Biochemist: The target is a metalloregulator, an ArsR/SmtB family transcription factor from Rubrobacter: MRPMHGTRRTRPAEAGPADAHIAPEIREASELLKVLGDLTRMRLLCALLREGELSVGGLQAALGMSQSAVSHQLRVLRDARLVGFERSGKTVRYSLADDHVRDLLRVVLEHARHD

The starting binder is a nanobody: QVQLVESGGGMVQPGGSLRLSCAASGFTFRFHGMSWVRRAPGKGPEWVSYIYSDGSKILYADSVKGRFTISRDNAKNTLYLQMNSLKPEDTALYYCARGLGGGYGRTYWGQGTQVTVSS

Predicted complex (target, then binder):
Amino acid sequence: MRPMHGTRRTRPAEAGPADAHIAPEIREASELLKVLGDLTRMRLLCALLREGELSVGGLQAALGMSQSAVSHQLRVLRDARLVGFERSGKTVRYSLADDHVRDLLRVVLEHARHD
Amino acid sequence: QVQLVESGGGMVQPGGSLRLSCAASGFTFRFHGMSWVRRAPGKGPEWVSYIYSDGSKILYADSVKGRFTISRDNAKNTLYLQMNSLKPEDTALYYCARGLGGGYGRTYWGQGTQVTVSS
């Protein structure tokens, strides 16, 4: 099979099936949005947006959830790079991972507003 | 527990320069975008500049573009504002703030540092 037009000879065509033209960032964005599509996780992220940083206990109080339930959600969110944490002695405080996450949440909430 | 302490204000002639600093503690500085806000005597707060948590994006009010430069050092938990070509209308109490201000979420302010531009 030959490259159709002017492909540089140092650049072999390694594209597979139809999935080959999905940019990796589009796939990662899709998975991120699936994580955001959960009401409990959205409530947790909004608590962090509102308060800036919270401990697990602070999140329990804000959400009315058990420690194990909050910790589970934090693991999912951390794996998705939506939250970060900082240890200080025996306390762990969670926050939104960066300003891009903060901006994303703001835009989504603004879009969801009916007026 | 959030603490923001501004410094570097003072008295300067028109055309002069000052560098403001803001020492941050009580929160994870590298996770938060930071603002400078100013309040002239008898007036409400005026947003001056904003910098993303990682420094990747910077915004300025039109009145200060080209004259002011915001920066941050996440290793030192410090926010800066370099102010050049100062004008009398820049006279104000300058506050360091966590967040963009006026949006979702709490905004924390320092005590402010006075900048006075006069002959």

Where does it sit?

Structural biologist: All structures and binding changes here are computed predictions, not laboratory measurements. Numbering is sequential along each chain, with no antibody scheme. CDR1 lies against the target's G52–E53 loop and the strands bearing F85, E86 and S95. CDR2 meets a helix at target D99 and D103, while CDR3 reaches target L49 through E51, R106 and L109.

Biochemist: The first trial is G105E, in CDR3. What happens?

Structural biologist: The glycine only grazes target L49 and R50. With glutamate, predicted binding is much stronger, and the mutation is kept. The new side chain rests against L49 and forms a salt bridge with target R106, which binder L100 now also touches, although binder Y104 leaves L49. The added charge pair and packing probably explain the gain.

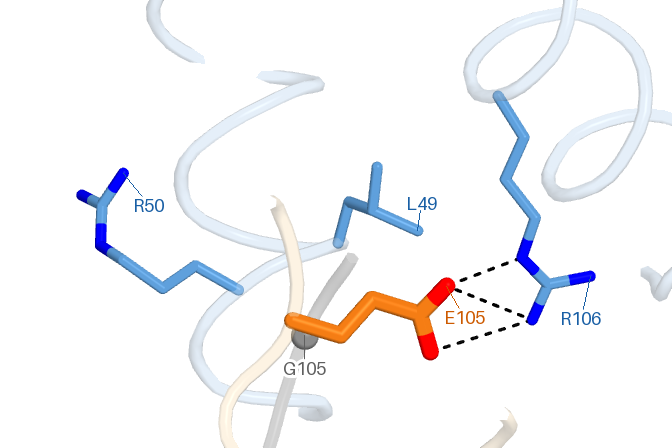
G105E beside target L49, R50 and R106, with the old residue gray, the new one orange and the target's residues blue. Only one of the repeated predictions is pictured each time, with dashes for its possible hydrogen bonds; some don't hold up in repeat predictions, and the text doesn't count them.

Biochemist: What about Y108K, further along CDR3?

Structural biologist: The tyrosine just brushes target E51. Predicted binding is about the same, so the best design so far stands. Lysine finds no lasting partner, which suggests that an opposite charge nearby is not enough to make a salt bridge.

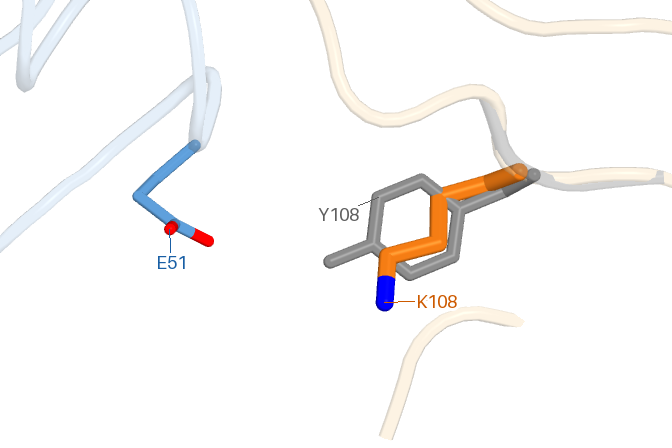
Y108K near target E51.

Biochemist: And F27Y together with Y52A?

Structural biologist: F27, in CDR1, hardly reaches target E53. Y52, in CDR2, lies against target D99, H100 and D103, hydrogen bonding to D103. The pair is computed to be unfavorable and is dropped. Y27 stays peripheral, while A52 touches only D99. Binder Y50 loses its bond to D99 and L100 its packing, though Y104 regains target L49. Removing the ring at 52 is the likelier cause, but neither mutation is isolated.

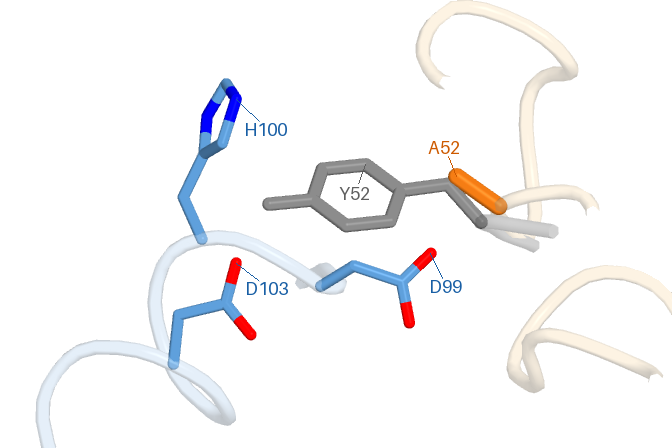
Y52A with target D99, H100 and D103.

Biochemist: How does D54E fare?

Structural biologist: This CDR2 aspartate sits close to target D99, another negative charge. Predicted binding is essentially unchanged, and D54 stays. Glutamate makes no consistent contact, while binder Y50 gains packing against D99 and binder H32 loses a hydrogen bond to target E53. Any relief from repulsion may be small or offset.

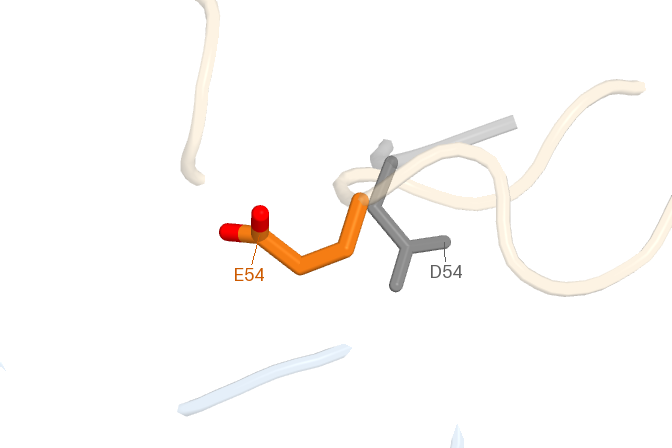
D54E, with no target residue close enough to draw.

Biochemist: What comes of combining H32F and E105L?

Structural biologist: H32, in CDR1, touches target G52 and hydrogen bonds to E53, while E105 engages target L49 and R106. Predicted binding is far weaker, so neither is kept. The binder can no longer be placed reliably. These hydrophobic replacements cannot reproduce the polar interactions, but either could be responsible.

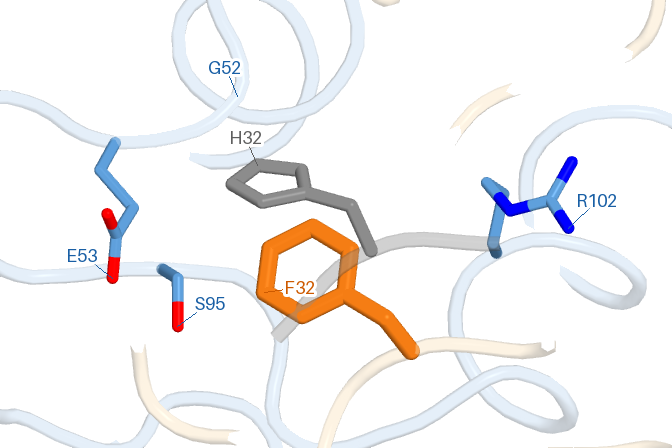
H32F among target G52, E53, S95 and R102.

Biochemist: And R98Y?

Structural biologist: This CDR3 arginine hydrogen bonds to the backbone of target E51. Replacing it is computed to be highly unfavorable, and it stays. There is no trustworthy complex to inspect, but a rigid ring plausibly cannot reach that backbone as flexible arginine does.

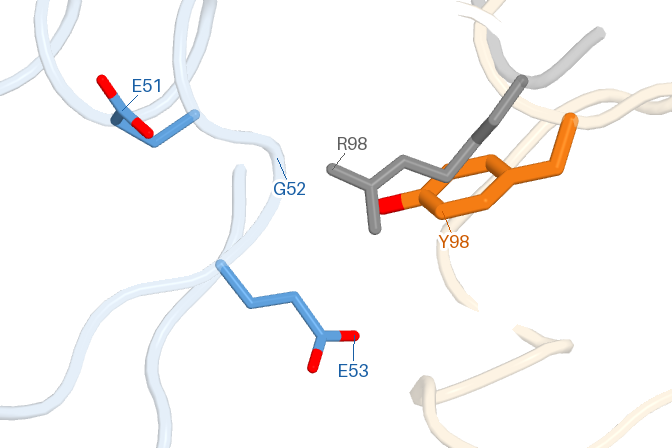
R98Y beside target E51, G52 and E53.

Biochemist: What does Y108F do?

Structural biologist: Again, the tyrosine only skims target E51. The mutation is computed to be roughly neutral and is not adopted. Phenylalanine makes the same marginal contact, so the hydroxyl appears dispensable.

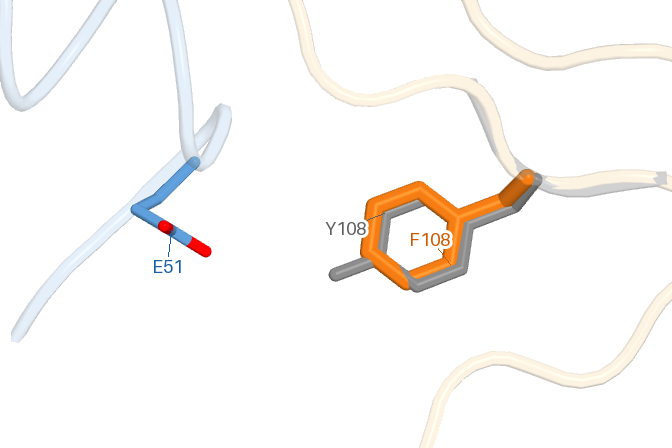
Y108F near target E51.

Biochemist: How about R106D, at the binder's own R106?

Structural biologist: That CDR3 residue makes a backbone-to-backbone hydrogen bond with target R50 and a salt bridge with target E51. Predicted binding becomes much weaker, and the mutation is discarded. No reliable arrangement emerges, presumably because aspartate removes the bridge and brings negative charge toward E51.

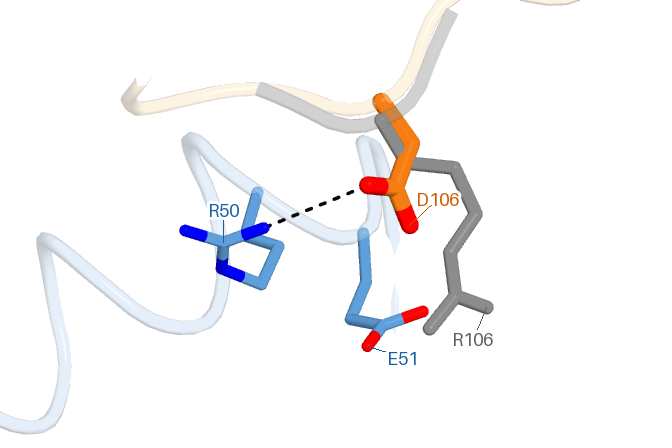
Binder R106D with target R50 and E51.

Biochemist: The next trial pairs F31W with G102S. What is the result?

Structural biologist: F31, in CDR1, lies across target F85, E86 and S95, with its backbone bonded to target R102. Binder G102, in CDR3, has no regular partner. Predicted binding is stronger, and both mutations join E105 in the best design so far. Tryptophan keeps those contacts and extends to target E53 and R93. S102 merely grazes target R106, and binder Y104 picks up target E110. The broader ring probably covers the strands better, though serine's share cannot be separated.

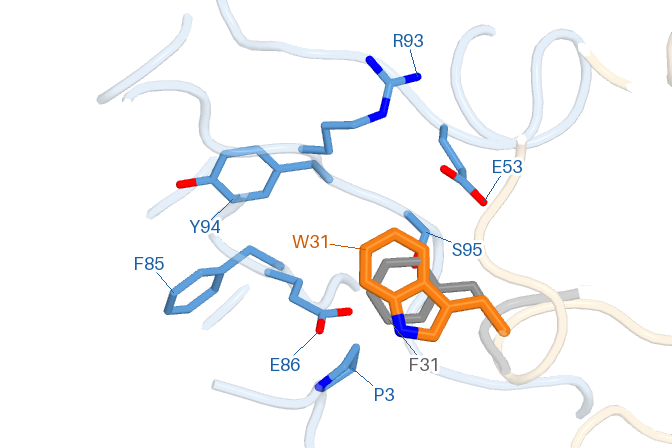
F31W among target residues including E53, F85, E86, R93 and S95.

Biochemist: What happens with T28S?

Structural biologist: This CDR1 threonine hydrogen bonds to target E53 through its backbone and side chain. Serine is computed to be unfavorable, so threonine remains. The bonds survive, but binder W31 loses target R93 and binder Y104 loses target E110. Serine's own contacts don't explain the result; perhaps threonine's methyl group helps set the loop's shape.

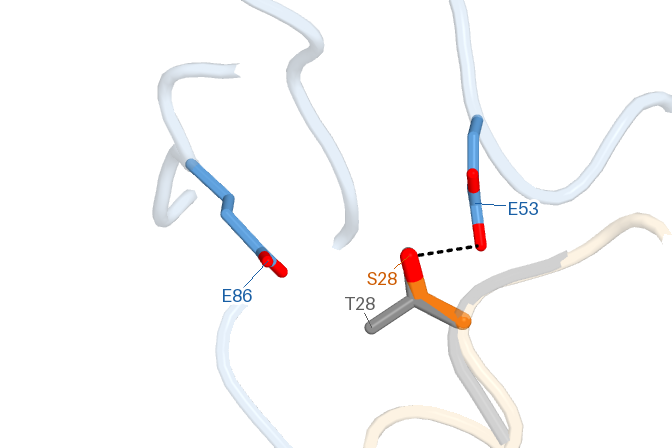
T28S beside target E53 and E86.

Biochemist: And H32R?

Structural biologist: Histidine nestles against target G52 and E53, hydrogen bonding to the latter. With arginine, predicted binding is far weaker, and H32 is retained. The new side chain lies against target R102, positive beside positive, instead of pairing with E53. Binder R98 loses its bond to target E51 and W31 leaves target R93, although binder R106 adds packing against E51. Both repulsion and extra length may disturb the fit.

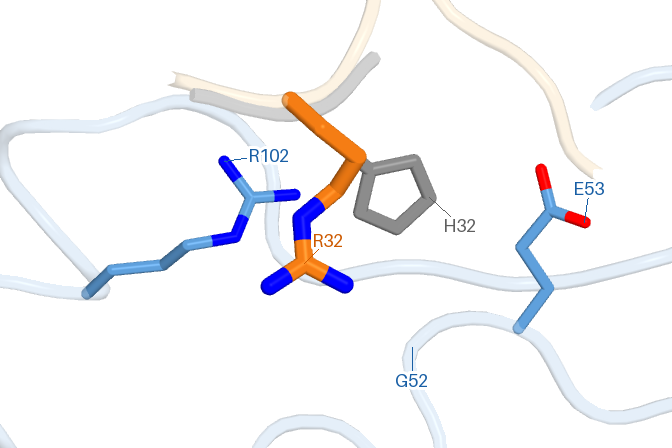
H32R with target G52, E53 and R102.

Biochemist: What about Y52K?

Structural biologist: The tyrosine covers target D99, H100 and D103 and bonds to D103. Lysine is computed to be very unfavorable and is set aside. The binder's placement becomes uncertain. Although this patch is acidic, a positive charge apparently cannot replace the flat ring and its hydroxyl.

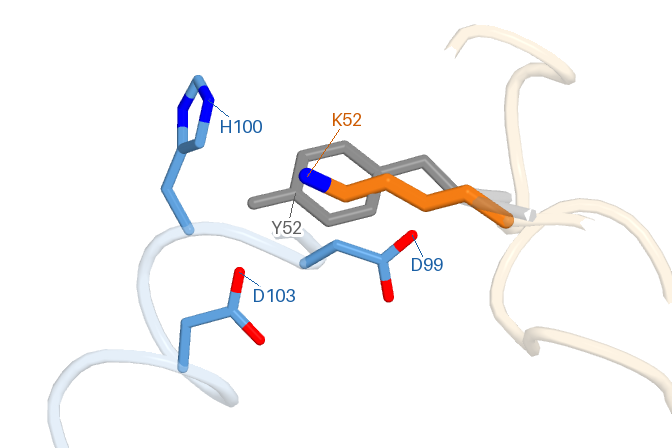
Y52K beside target D99, H100 and D103.

Biochemist: How do T28Y and E105Q fare together?

Structural biologist: T28 bonds to target E53, while E105 touches target L49 and pairs with target R106. Predicted binding is much weaker, so neither carries forward. Y28 keeps the backbone bond and touches target E86, but loses the side-chain bond. Q105 still meets L49, with a hydrogen bond replacing the salt bridge. Binder Y104 trades target E110 for L49. Either mutation could account for the decline.

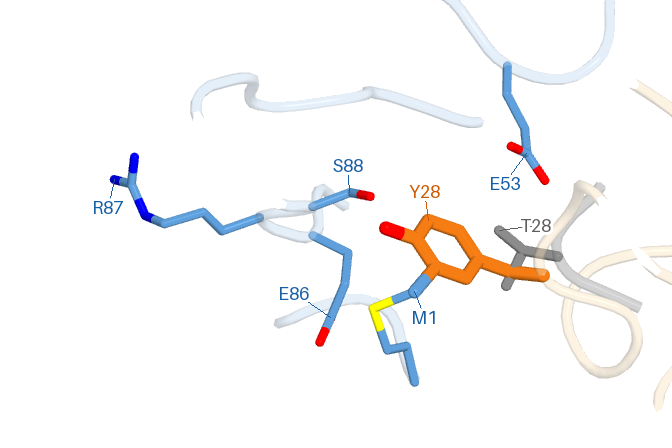
T28Y among target residues including E53, E86, R87 and S88.

Biochemist: And E105G alone?

Structural biologist: This removes the side chain that meets target L49 and R106. The reversion is computed to be strongly unfavorable, and glutamate stays. No dependable complex results. Together with the first trial, this isolates E105 as important, probably through its charge and packing.

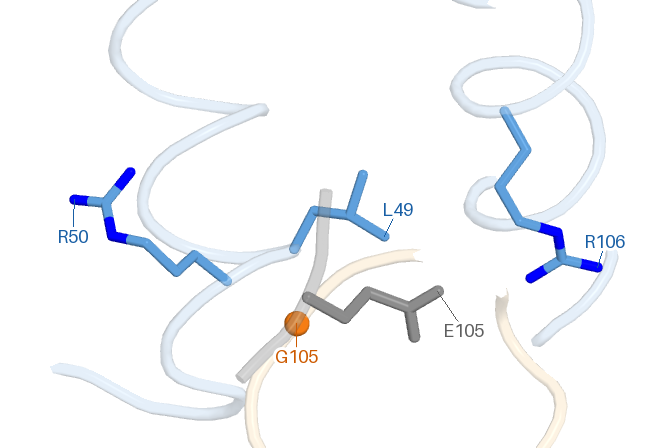
E105G with target L49, R50 and R106.

Biochemist: What does R106Y do on the binder?

Structural biologist: The arginine rests against target R50, bonds to its backbone and bridges to target E51. Tyrosine makes predicted binding far weaker and is rejected. Its contacts are too uncertain to describe. Since a neutral residue fares poorly as well as an acidic one, the positive charge itself seems to matter.

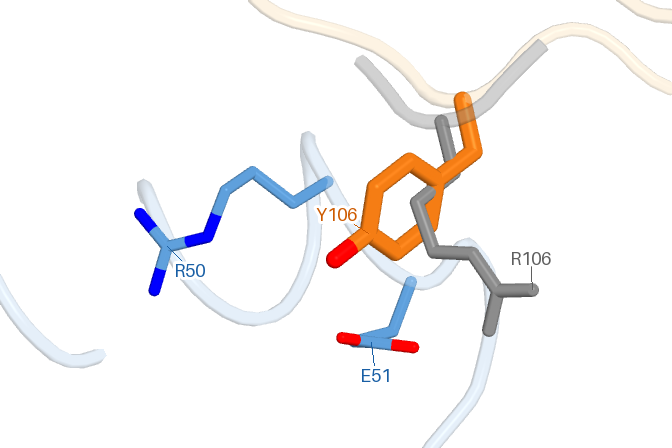
Binder R106Y beside target R50 and E51.

Biochemist: How about G103R?

Structural biologist: This CDR3 glycine has no persistent target contact. The mutation is computed to be favorable and enters the best design so far. Arginine forms a salt bridge with target E110 and lies against target R113, while binder Y104 gains a hydrogen bond to E110's backbone. These additions apparently outweigh the repulsion between the arginines.

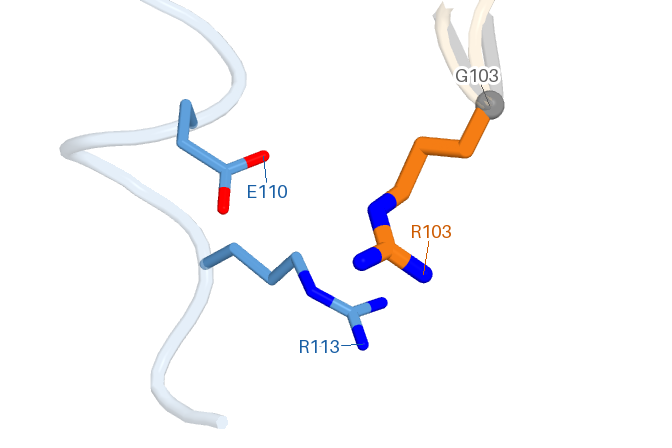
G103R with target E110 and R113.

Biochemist: And W31E?

Structural biologist: Tryptophan spans target E53, F85, E86, R93 and S95. Predicted binding is much weaker with glutamate, so W31 stays. The backbone bond to target R102 persists, but the packing disappears and the new acid sits near E86. Lost surface and repulsion probably both contribute.

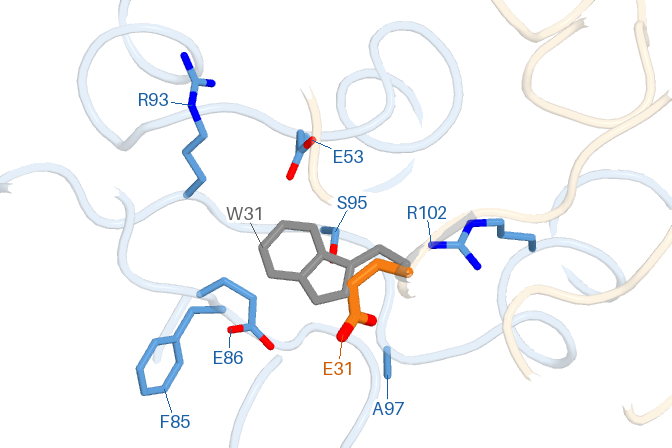
W31E among target residues including E53, F85, E86, R93, S95 and R102.

Biochemist: Which design is best overall?

Structural biologist: The one carrying F31W, G102S, G103R and G105E, whose predicted binding is far stronger than the starting design's: QVQLVESGGGMVQPGGSLRLSCAASGFTFRWHGMSWVRRAPGKGPEWVSYIYSDGSKILYADSVKGRFTISRDNAKNTLYLQMNSLKPEDTALYYCARGLGSRYERTYWGQGTQVTVSS

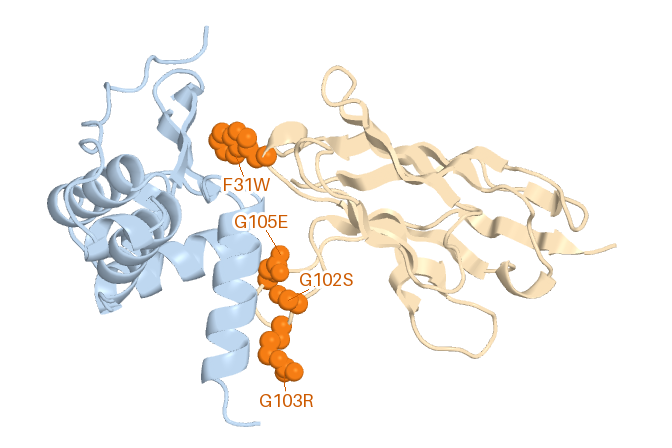
The final complex, with the target pale blue, the binder pale orange and side chains that differ from the start as orange spheres.

Biochemist: So what does this target want from a binder?

Structural biologist: The predictions favor a CDR3 that matches charges locally: E105 for target R106, binder R106 for target E51, and R103 for target E110, with R98 bonding to the target's backbone. They favor aromatic surfaces too, tryptophan at 31 over the strands and tyrosine at 52 against the helix, plus compact, polar T28 and H32 around target E53. Binder R30, Y50, S53, L100 and Y104 also make contacts, but no trial varies them.

The changes to avoid are removing those rings or salt bridges, placing an acid at 31 and putting arginine at 32. Even trimming T28 to serine weakens predicted binding. Binder positions 54 and 108 tolerate the mutations tried, without a predicted gain.